The target is an XRE family transcriptional regulator from Sphingobacterium.

Target sequence: MEKKKKSKDIDSDFLSIKSLFESGIIKSMRLLESQAPTNMAKALGLNYNSYLDKLQHPDKFTFRHIFKMANLCNLDADLIYELIKKQTKHL

Starting nanobody, numbered sequentially along the chain: EVQLVESGGGLVQPGGSLRLSCAASGGTLSDSVVGWFRQAPGKEREFVAAISFSDGKTAYADSVKGRFTISADNSKNTAYLQMNSLKPEDTAVYYCAKLGGYGSIDWGQGTLVTVSS

The predicted pose of the binder on its target:
Amino acid sequence: MEKKKKSKDIDSDFLSIKSLFESGIIKSMRLLESQAPTNMAKALGLNYNSYLDKLQHPDKFTFRHIFKMANLCNLDADLIYELIKKQTKHL
Amino acid sequence: EVQLVESGGGLVQPGGSLRLSCAASGGTLSDSVVGWFRQAPGKEREFVAAISFSDGKTAYADSVKGRFTISADNSKNTAYLQMNSLKPEDTAVYYCAKLGGYGSIDWGQGTLVTVSS
């Protein structure tokens, strides 16, 4: 009866991130600083400051981070990759 | 092509409540994620809340958690945003958007919410 649910309901915590990518409103990874940043940092295995640094310099995310972020948000990883690519094409 | 129309905005005193509606035509929301966004004067558009029509999962911006509730009515093809304990900082034009694919969003005209004494 009382269903103990979900050992992790990460999709709900990250639905805002999914919305920003799928809507196309996101123009910079830095926007994620205000979208459950502590929870995402923890989910990626990063301390908070390291996560914020990567949001400011998105070329520092590994492919492992990108794929995990996409899975956590139930999001096409290409959407994350393409934004990072646009922000780092100066490299 | 799904078109979304926002309604329910208005002038309200601090501490008051409003309920916004986001009605869709030209297609169904039943497999979609709908998000509410807002844009205050001089600021960029920001996320407020979202709901998945397929499973009812929700998300909220930290600034509105505990005060705003998003809901969906599949039979009316409509999403709602119940806004309680409104503050002057909630003053903005509120927009809803259908999500779930690539490409640009067709933003509507929005609905103005003014919280002022």
């Amino acid at each position: 009866m009382e269903k103990k649910k979900k050992s992790k309901d990460i999709d709900s915590d990250f639905l805002s991130i999914k919305s920003l990518f799928e809507s196309g409103i996101i123009k910079s990874m830095r926007l994620l600083e205000s979208q459950a940043p502590t929870n995402m940092a923890k989910a990626l295995g990063l301390n908070y400051n390291s996560y914020l640094d990567k949001l400011q310099h998105p070329d520092k995310f590994t492919f492992r981070h990108i794929f995990k972020m996409a899975n956590l948000c139930n999001l096409d990883a290409d959407l994350i990759y393409e934004l990072i690519k646009k922000q780092t094409k100066h490299l | 092509e799904v078109q979304l129309v926002e309604s329910g905005g208005g002038l309200v005193q601090p501490g008051g409540s409003l309920r916004l509606s986001c009605a869709a035509s030209g297609g169904t929301l039943s497999d979609s994620v709908v998000g509410w966004f807002r844009q205050a004067p001089g600021k960029e558009r920001e996320f407020v809340a979202a709901i998945s029509f397929s499973d009812g999962k929700t998300a909220y911006a930290d600034s509105v958690k505990g005060r705003f509730t998003i809901s969906a009515d599949n039979s009316k093809n409509t999403a709602y945003l119940q806004m309680n304990s409104l503050k002057p900082e909630d003053t903005a034009v509120y927009y809803c958007a259908k999500l779930g694919g690539y490409g640009s969003i067709d933003w509507g005209q929005g609905t103005l919410v003014t919280v002022s004494s």

All structures and binding effects here are computed rather than measured, and they could be mistaken.

## Step 1: Position 51

Can you predict which way Ile51→Tyr shifts affinity for the target? Upward; affinity likely rises. The starting binder has no reliable modelled placement, whereas the variant settles with Tyr51, in CDR2, grazing the target's Leu15. So faint a contact hardly explains the gain, and the ring may act indirectly by shaping the loop. We keep Tyr51.

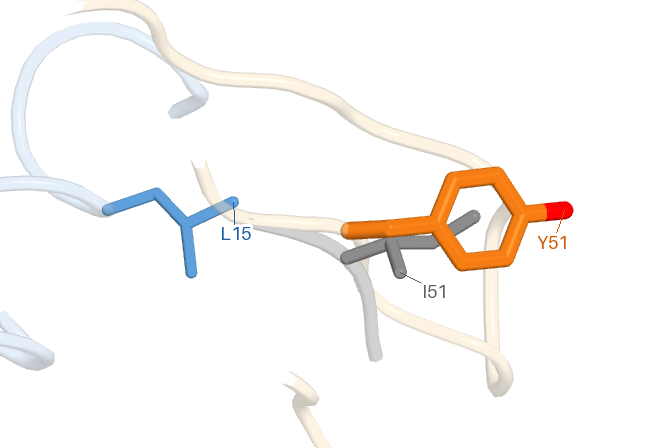
Ile51→Tyr beside the target's Leu15, with the old side chain gray, the new one orange and target residues blue. In every panel, a dashed line is a polar contact in that particular model; a bond that most other predictions lack is treated as absent in the text.

## Step 2: Positions 55 and 101

Suppose Asp55→Tyr/Gly101→Val were introduced. What would happen to binding? It would probably weaken sharply. Asp55 in CDR2 had brushed the target's Lys3, and Gly101 in CDR3 its Glu22; now the binder cannot be placed reliably. Losing a negative charge near lysine could matter, as could stiffening CDR3, but we cannot separate the two. Neither mutation stays.

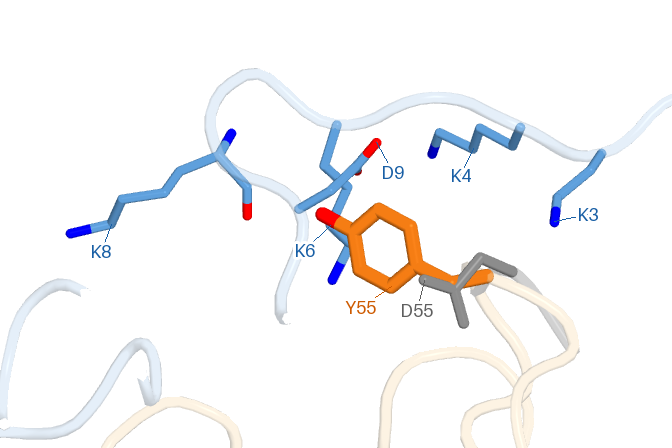
Asp55→Tyr laid onto the earlier pose, with the target's Lys3, Lys4, Lys6, Lys8 and Asp9.

## Step 3: Positions 57 and 105

Which direction does affinity move with Lys57→Arg/Ile105→Ala? Upward, by prediction. In CDR2, Arg57 stays loosely near the target's Asp9 and Asp11, whose charge suits either basic residue. In CDR3, Ala105 only skims the target's Ser23, where isoleucine had rested, and the binder's Gly100 loses a backbone hydrogen bond to Glu22. These contacts do not explain the improvement, but both mutations carry forward.

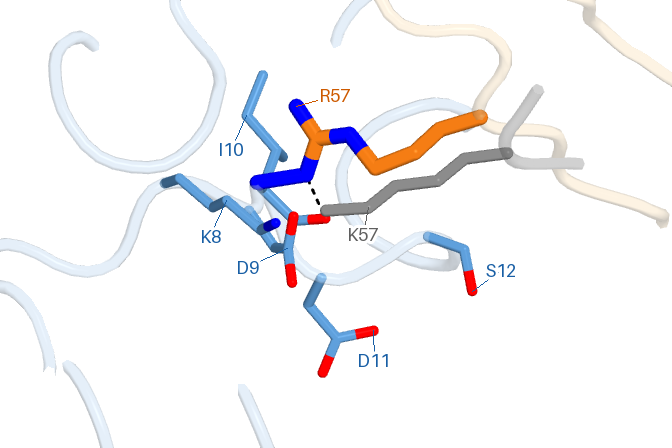
Lys57→Arg with the target's stretch from Lys8 to Ser12.

## Step 4: Positions 51 and 101

Is it true that Tyr51→Ile/Gly101→Thr would leave binding unaffected? No, binding is expected to drop. Tyr51 had no lasting target contact by now, and the restored isoleucine just reaches the target's Leu15. Thr101 grazes the target's Glu22, Asp76 and Leu79, as glycine did. With contacts so similar, the cause may lie in loop shape. We discard both.

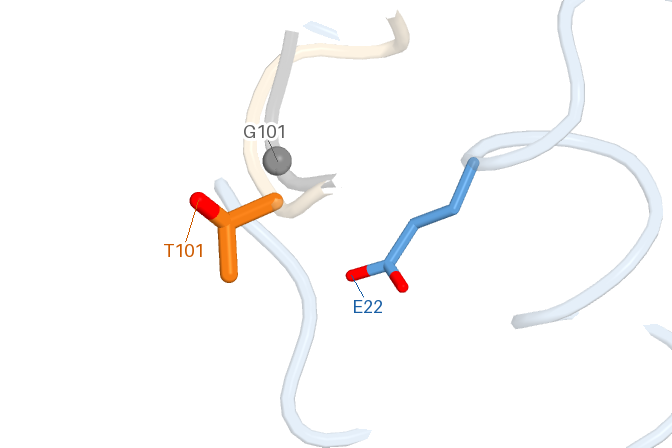
Gly101→Thr near the target's Glu22.

## Step 5: Position 99

Which way would you expect Leu99→His to shift affinity? Downward; affinity likely drops. Leu99 in CDR3 lies against the target's Ser19, Glu22 and Ser23. Histidine adds a hydrogen bond to Ser19 but gives up Ser23. In this setting, the new bond apparently does not repay the lost packing, so the best design so far keeps leucine.

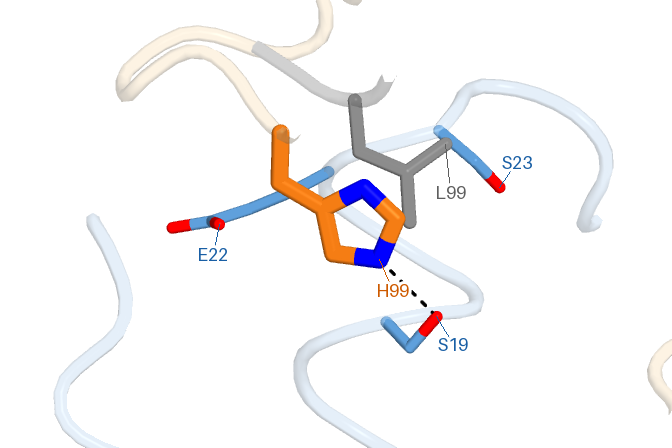
Leu99→His with the target's Ser19, Glu22 and Ser23.

## Step 6: Positions 50, 100 and 101

Suppose we introduced Ala50→Pro/Gly100→Arg/Gly101→Arg. How would binding respond? It would probably weaken a great deal. Arg101 forms a salt bridge with the target's Glu22, and Pro50 in CDR2 touches Ser16 as well as Leu15. But the binder shifts: its Val33 and Ala59 leave the target's Leu15, and its Phe37 leaves Ser23. The new contacts seem a poor exchange for that packing, and we drop all three mutations.

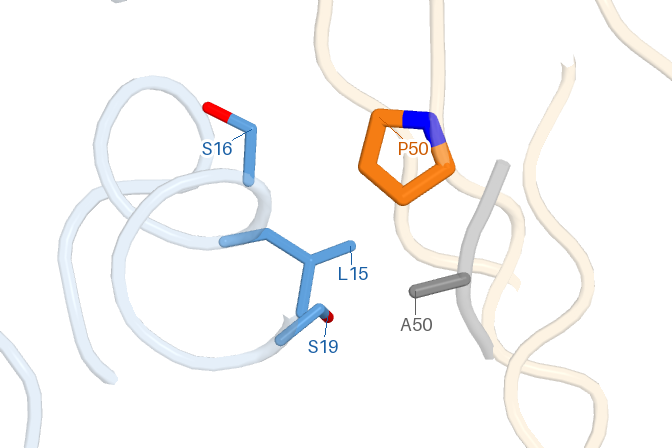
Ala50→Pro with the target's Leu15, Ser16 and Ser19.

## Step 7: Positions 52, 100 and 103

Where does affinity go with Ser52→Thr/Gly100→Ser/Gly103→Asn? Downward, in the model. Ser52 in CDR2 sits snugly against the target's Leu15, which threonine only brushes. In CDR3, Ser100 remains marginal to the target's Glu22, while Asn103 trades glycine's light contacts along Phe21 to Gly24 for a firmer one with Leu79. The looser fit at Leu15 is one possible cause. None is retained.

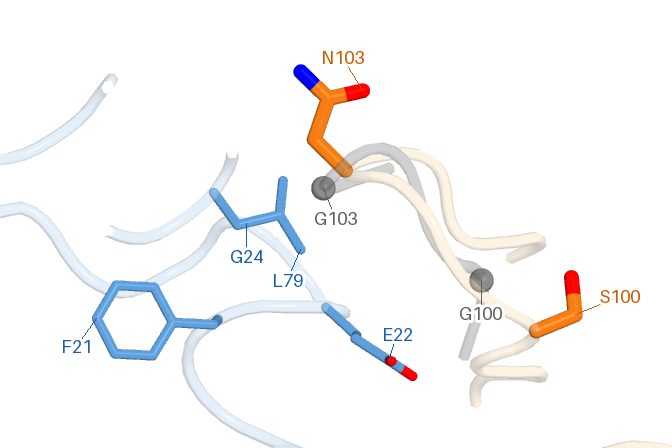
Gly103→Asn and Gly100→Ser with the target's Phe21, Glu22, Gly24 and Leu79.

## Step 8: Position 100

Would Gly100→Arg alone leave binding as it is? No, predicted binding falls steeply. Glycine lies at the edge of the target's Glu22, so a positive charge might look attractive, yet arginine finds no stable contact. The loop probably cannot accommodate so long a side chain here, which may also have contributed in step 6. Glycine stays.

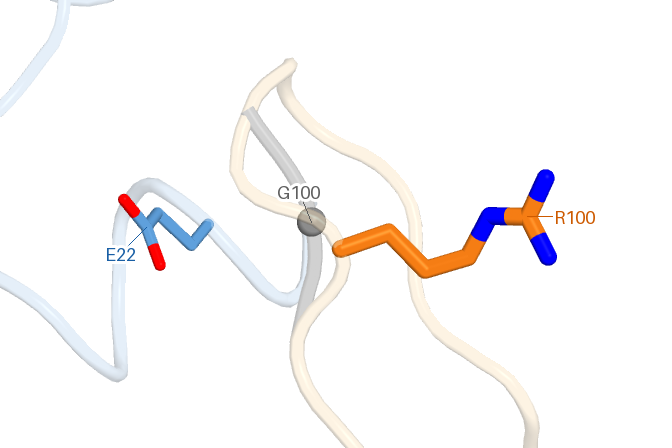
Gly100→Arg near the target's Glu22.

## Step 9: Positions 99, 101 and 102

Can you call the direction for Leu99→His/Gly101→Arg/Tyr102→Asn? Upward; affinity likely rises. His99 again hydrogen-bonds to the target's Ser19, and the binder's Ala105 now settles against Ser23, the contact histidine gives up. Arg101 comes close to the target's Lys18, a like charge, while Asn102 grazes Leu79 as tyrosine did. Histidine alone was unfavorable, so the gain appears to depend on one or both of its new neighbors. All three enter the best design so far.

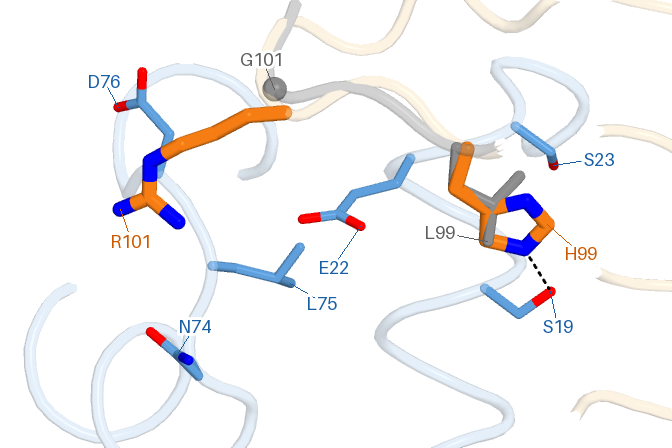
Leu99→His and Gly101→Arg with the target's Ser19, Glu22, Ser23, Asn74, Leu75 and Asp76.

## Step 10: Positions 50 and 101

Imagine introducing Ala50→Ile/Arg101→Glu. What becomes of binding? It would probably weaken severely. Glutamate might seem a better neighbor for the target's Lys18, but the model no longer finds a dependable placement. The target's nearby Glu22 and Asp76 could repel it, or isoleucine could crowd the target's Leu15, where alanine had fitted. We keep neither.

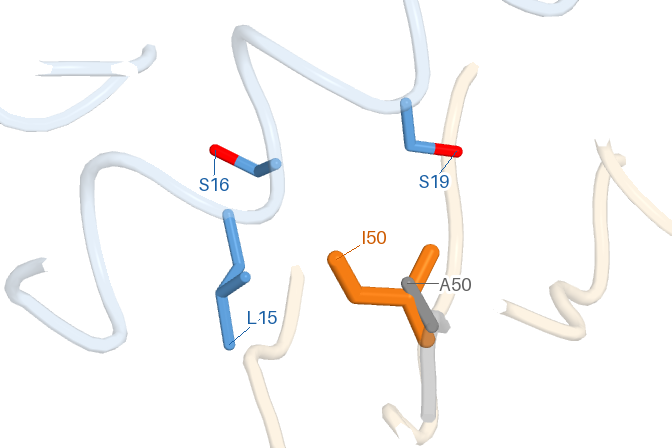
Ala50→Ile with the target's Leu15, Ser16 and Ser19.

## Step 11: Position 102

In which direction does Asn102→Gln move affinity? Nowhere; the prediction stays about level. Both amides only skim the target's Leu79, so the extra methylene presumably has little to gain or disturb. Asn102 remains.

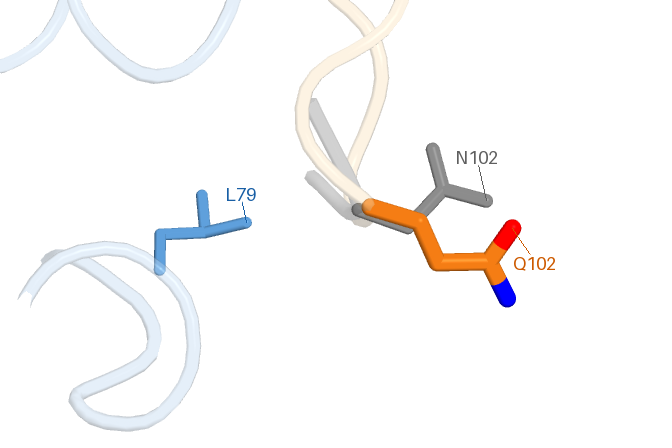
Asn102→Gln near the target's Leu79.

## Step 12: Position 103

Is it true that Gly103→Lys would make no difference to binding? No, a large drop is predicted. Glycine lies lightly along the target's Phe21 to Gly24 and Leu79, and lysine retains only a trace of contact with Glu22. The binder's Phe47 picks up the target's Leu20 and its Arg101 leaves Lys18, suggesting a rearrangement. This turn may need glycine's small size or flexibility, consistent with step 7. We retain Gly103.

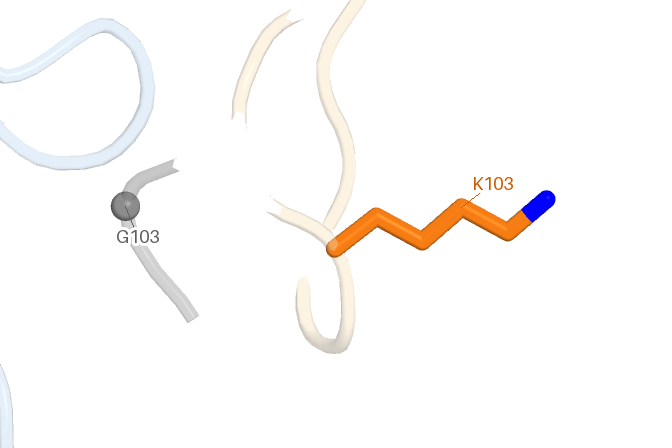
Gly103→Lys, with the old binder laid onto the new pose and no target residue close enough to draw.

## Step 13: Position 100

What shift in affinity would you predict for Gly100→Ala? An upward one; affinity likely rises. By now the backbone at this position hydrogen-bonds to the backbone of the target's Glu22, and alanine preserves that bond. The new contacts appear next door: the binder's Arg101 hydrogen-bonds to the target's Asn74 and the backbone of Leu75, and rests against Asp76. A methyl group may steady the loop without the bulk of arginine. We adopt Ala100.

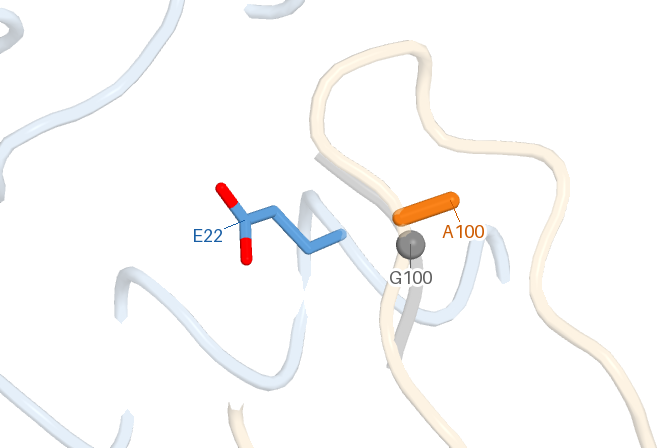
Gly100→Ala beside the target's Glu22.

## Step 14: Positions 99, 100 and 101

Suppose the binder carried His99→Leu/Ala100→Gly/Arg101→Leu. What would happen to its binding? It would probably be far weaker. The hydrogen bonds to the target's Ser19, Glu22, Asn74 and Leu75 disappear. The binder docks differently, with Leu99 against the target's Leu31 and Leu101 just reaching Lys27 and Ser28. Leucine side chains cannot make hydrogen bonds, and together these polar contacts probably held CDR3 in place. The mutations are set aside.

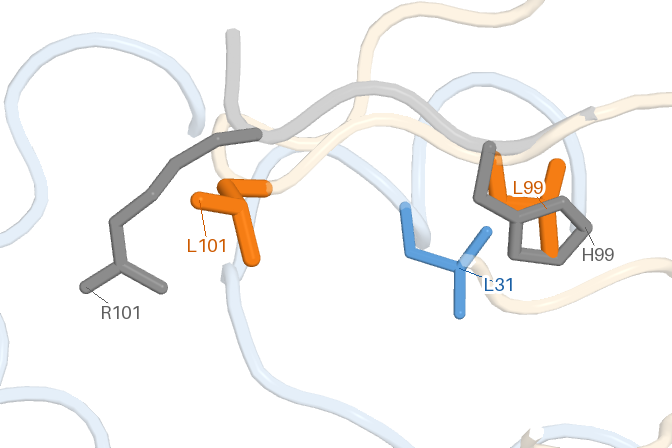
Arg101→Leu and His99→Leu with the target's Leu31, the old binder laid onto the new pose.

## Step 15: Positions 57 and 101

Which way does affinity move with Arg57→Ser/Arg101→Gly? Steeply downward, by prediction. Ser57 still lies against the target's Ser12, but Gly101 loses arginine's hold on Asn74, Leu75 and Asp76. The backbone bond to the target's Glu22 also passes from the binder's Ala100 to its Ser104. Losing Arg101 is the likelier cause, although this pair does not isolate it. Both arginines stay.

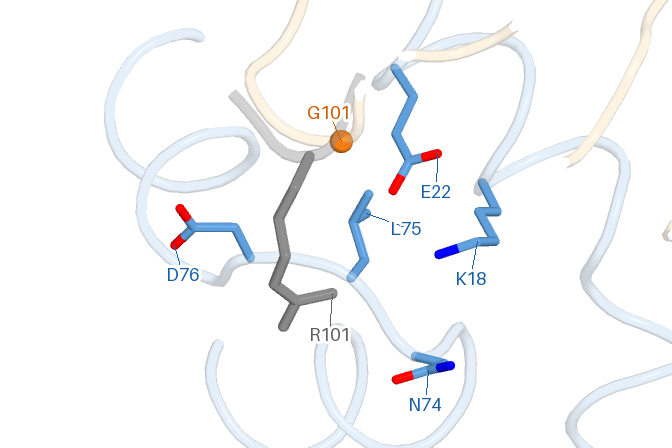
Arg101→Gly with the target's Lys18, Glu22, Asn74, Leu75 and Asp76.

## Step 16: Position 104

Would Ser104→Arg leave binding unaffected? Yes, predicted binding is essentially unchanged. Either side chain at this CDR3 position only brushes the target's Glu22. The binder's Arg57 gains a salt bridge to the target's Asp11, with no evident benefit overall. We keep serine.

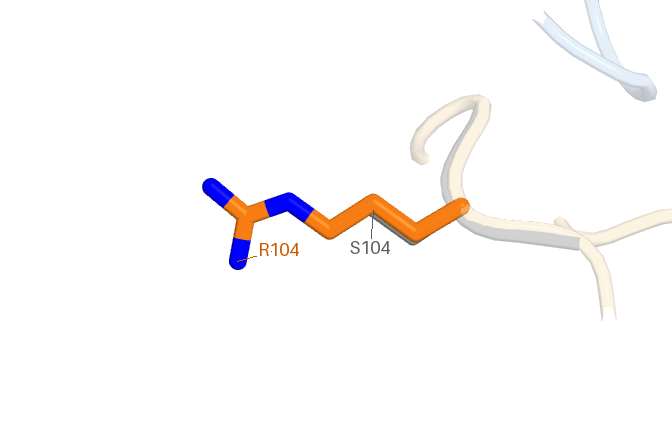
Ser104→Arg, with no target residue close enough to draw.

## What does this target want from a binder?

The best design overall comes from step 13 and carries Ile51→Tyr/Lys57→Arg/Leu99→His/Gly100→Ala/Gly101→Arg/Tyr102→Asn/Ile105→Ala. It is predicted to bind far better than the start, with a confidently modelled interface.

Final sequence: EVQLVESGGGLVQPGGSLRLSCAASGGTLSDSVVGWFRQAPGKEREFVAAYSFSDGRTAYADSVKGRFTISADNSKNTAYLQMNSLKPEDTAVYYCAKHARNGSADWGQGTLVTVSS

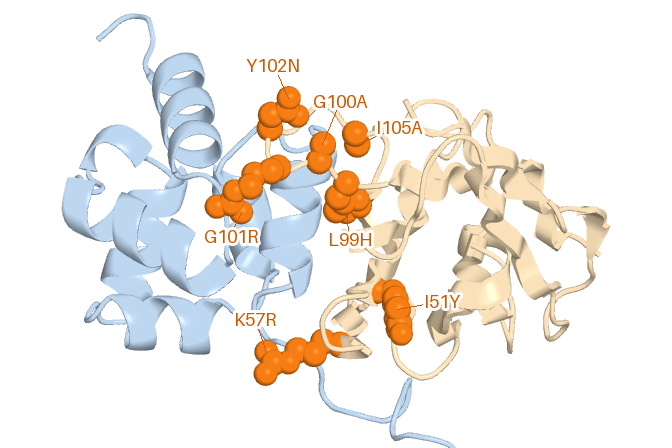
The final complex, with the target pale blue, the binder pale orange and side chains that differ from the start as orange spheres.

The predictions favor covering the target's helix from Leu15 to Ser23. Compact binder residues, Val33, Ala50, Ser52 and Ala59, surround Leu15. Framework aromatics lie further along, Phe47 against the target's Ser16 and Ser19, and Phe37 and Trp107 against its Ser23 and Ile25. The binder's Ala105 also meets Ser23, and Arg57 rests on the target's Ser12. Tyr51 is favored despite having no steady contact.

In CDR3, the predictions favor a cooperating polar set: His99 bonding to the target's Ser19, a small Ala100 pairing with the backbone of Glu22, and a long hydrogen-bond donor, Arg101, reaching Asn74 to Asp76 despite the nearby Lys18. Binder positions 102 and 104 tolerate the substitutions tested singly there.

They argue against long, charged side chains at binder positions 100 and 103 and, less certainly because those mutations came in groups, against enlarging 50 or 52 or replacing Arg101. A new salt bridge or hydrogen bond is not enough if the surrounding packing is lost.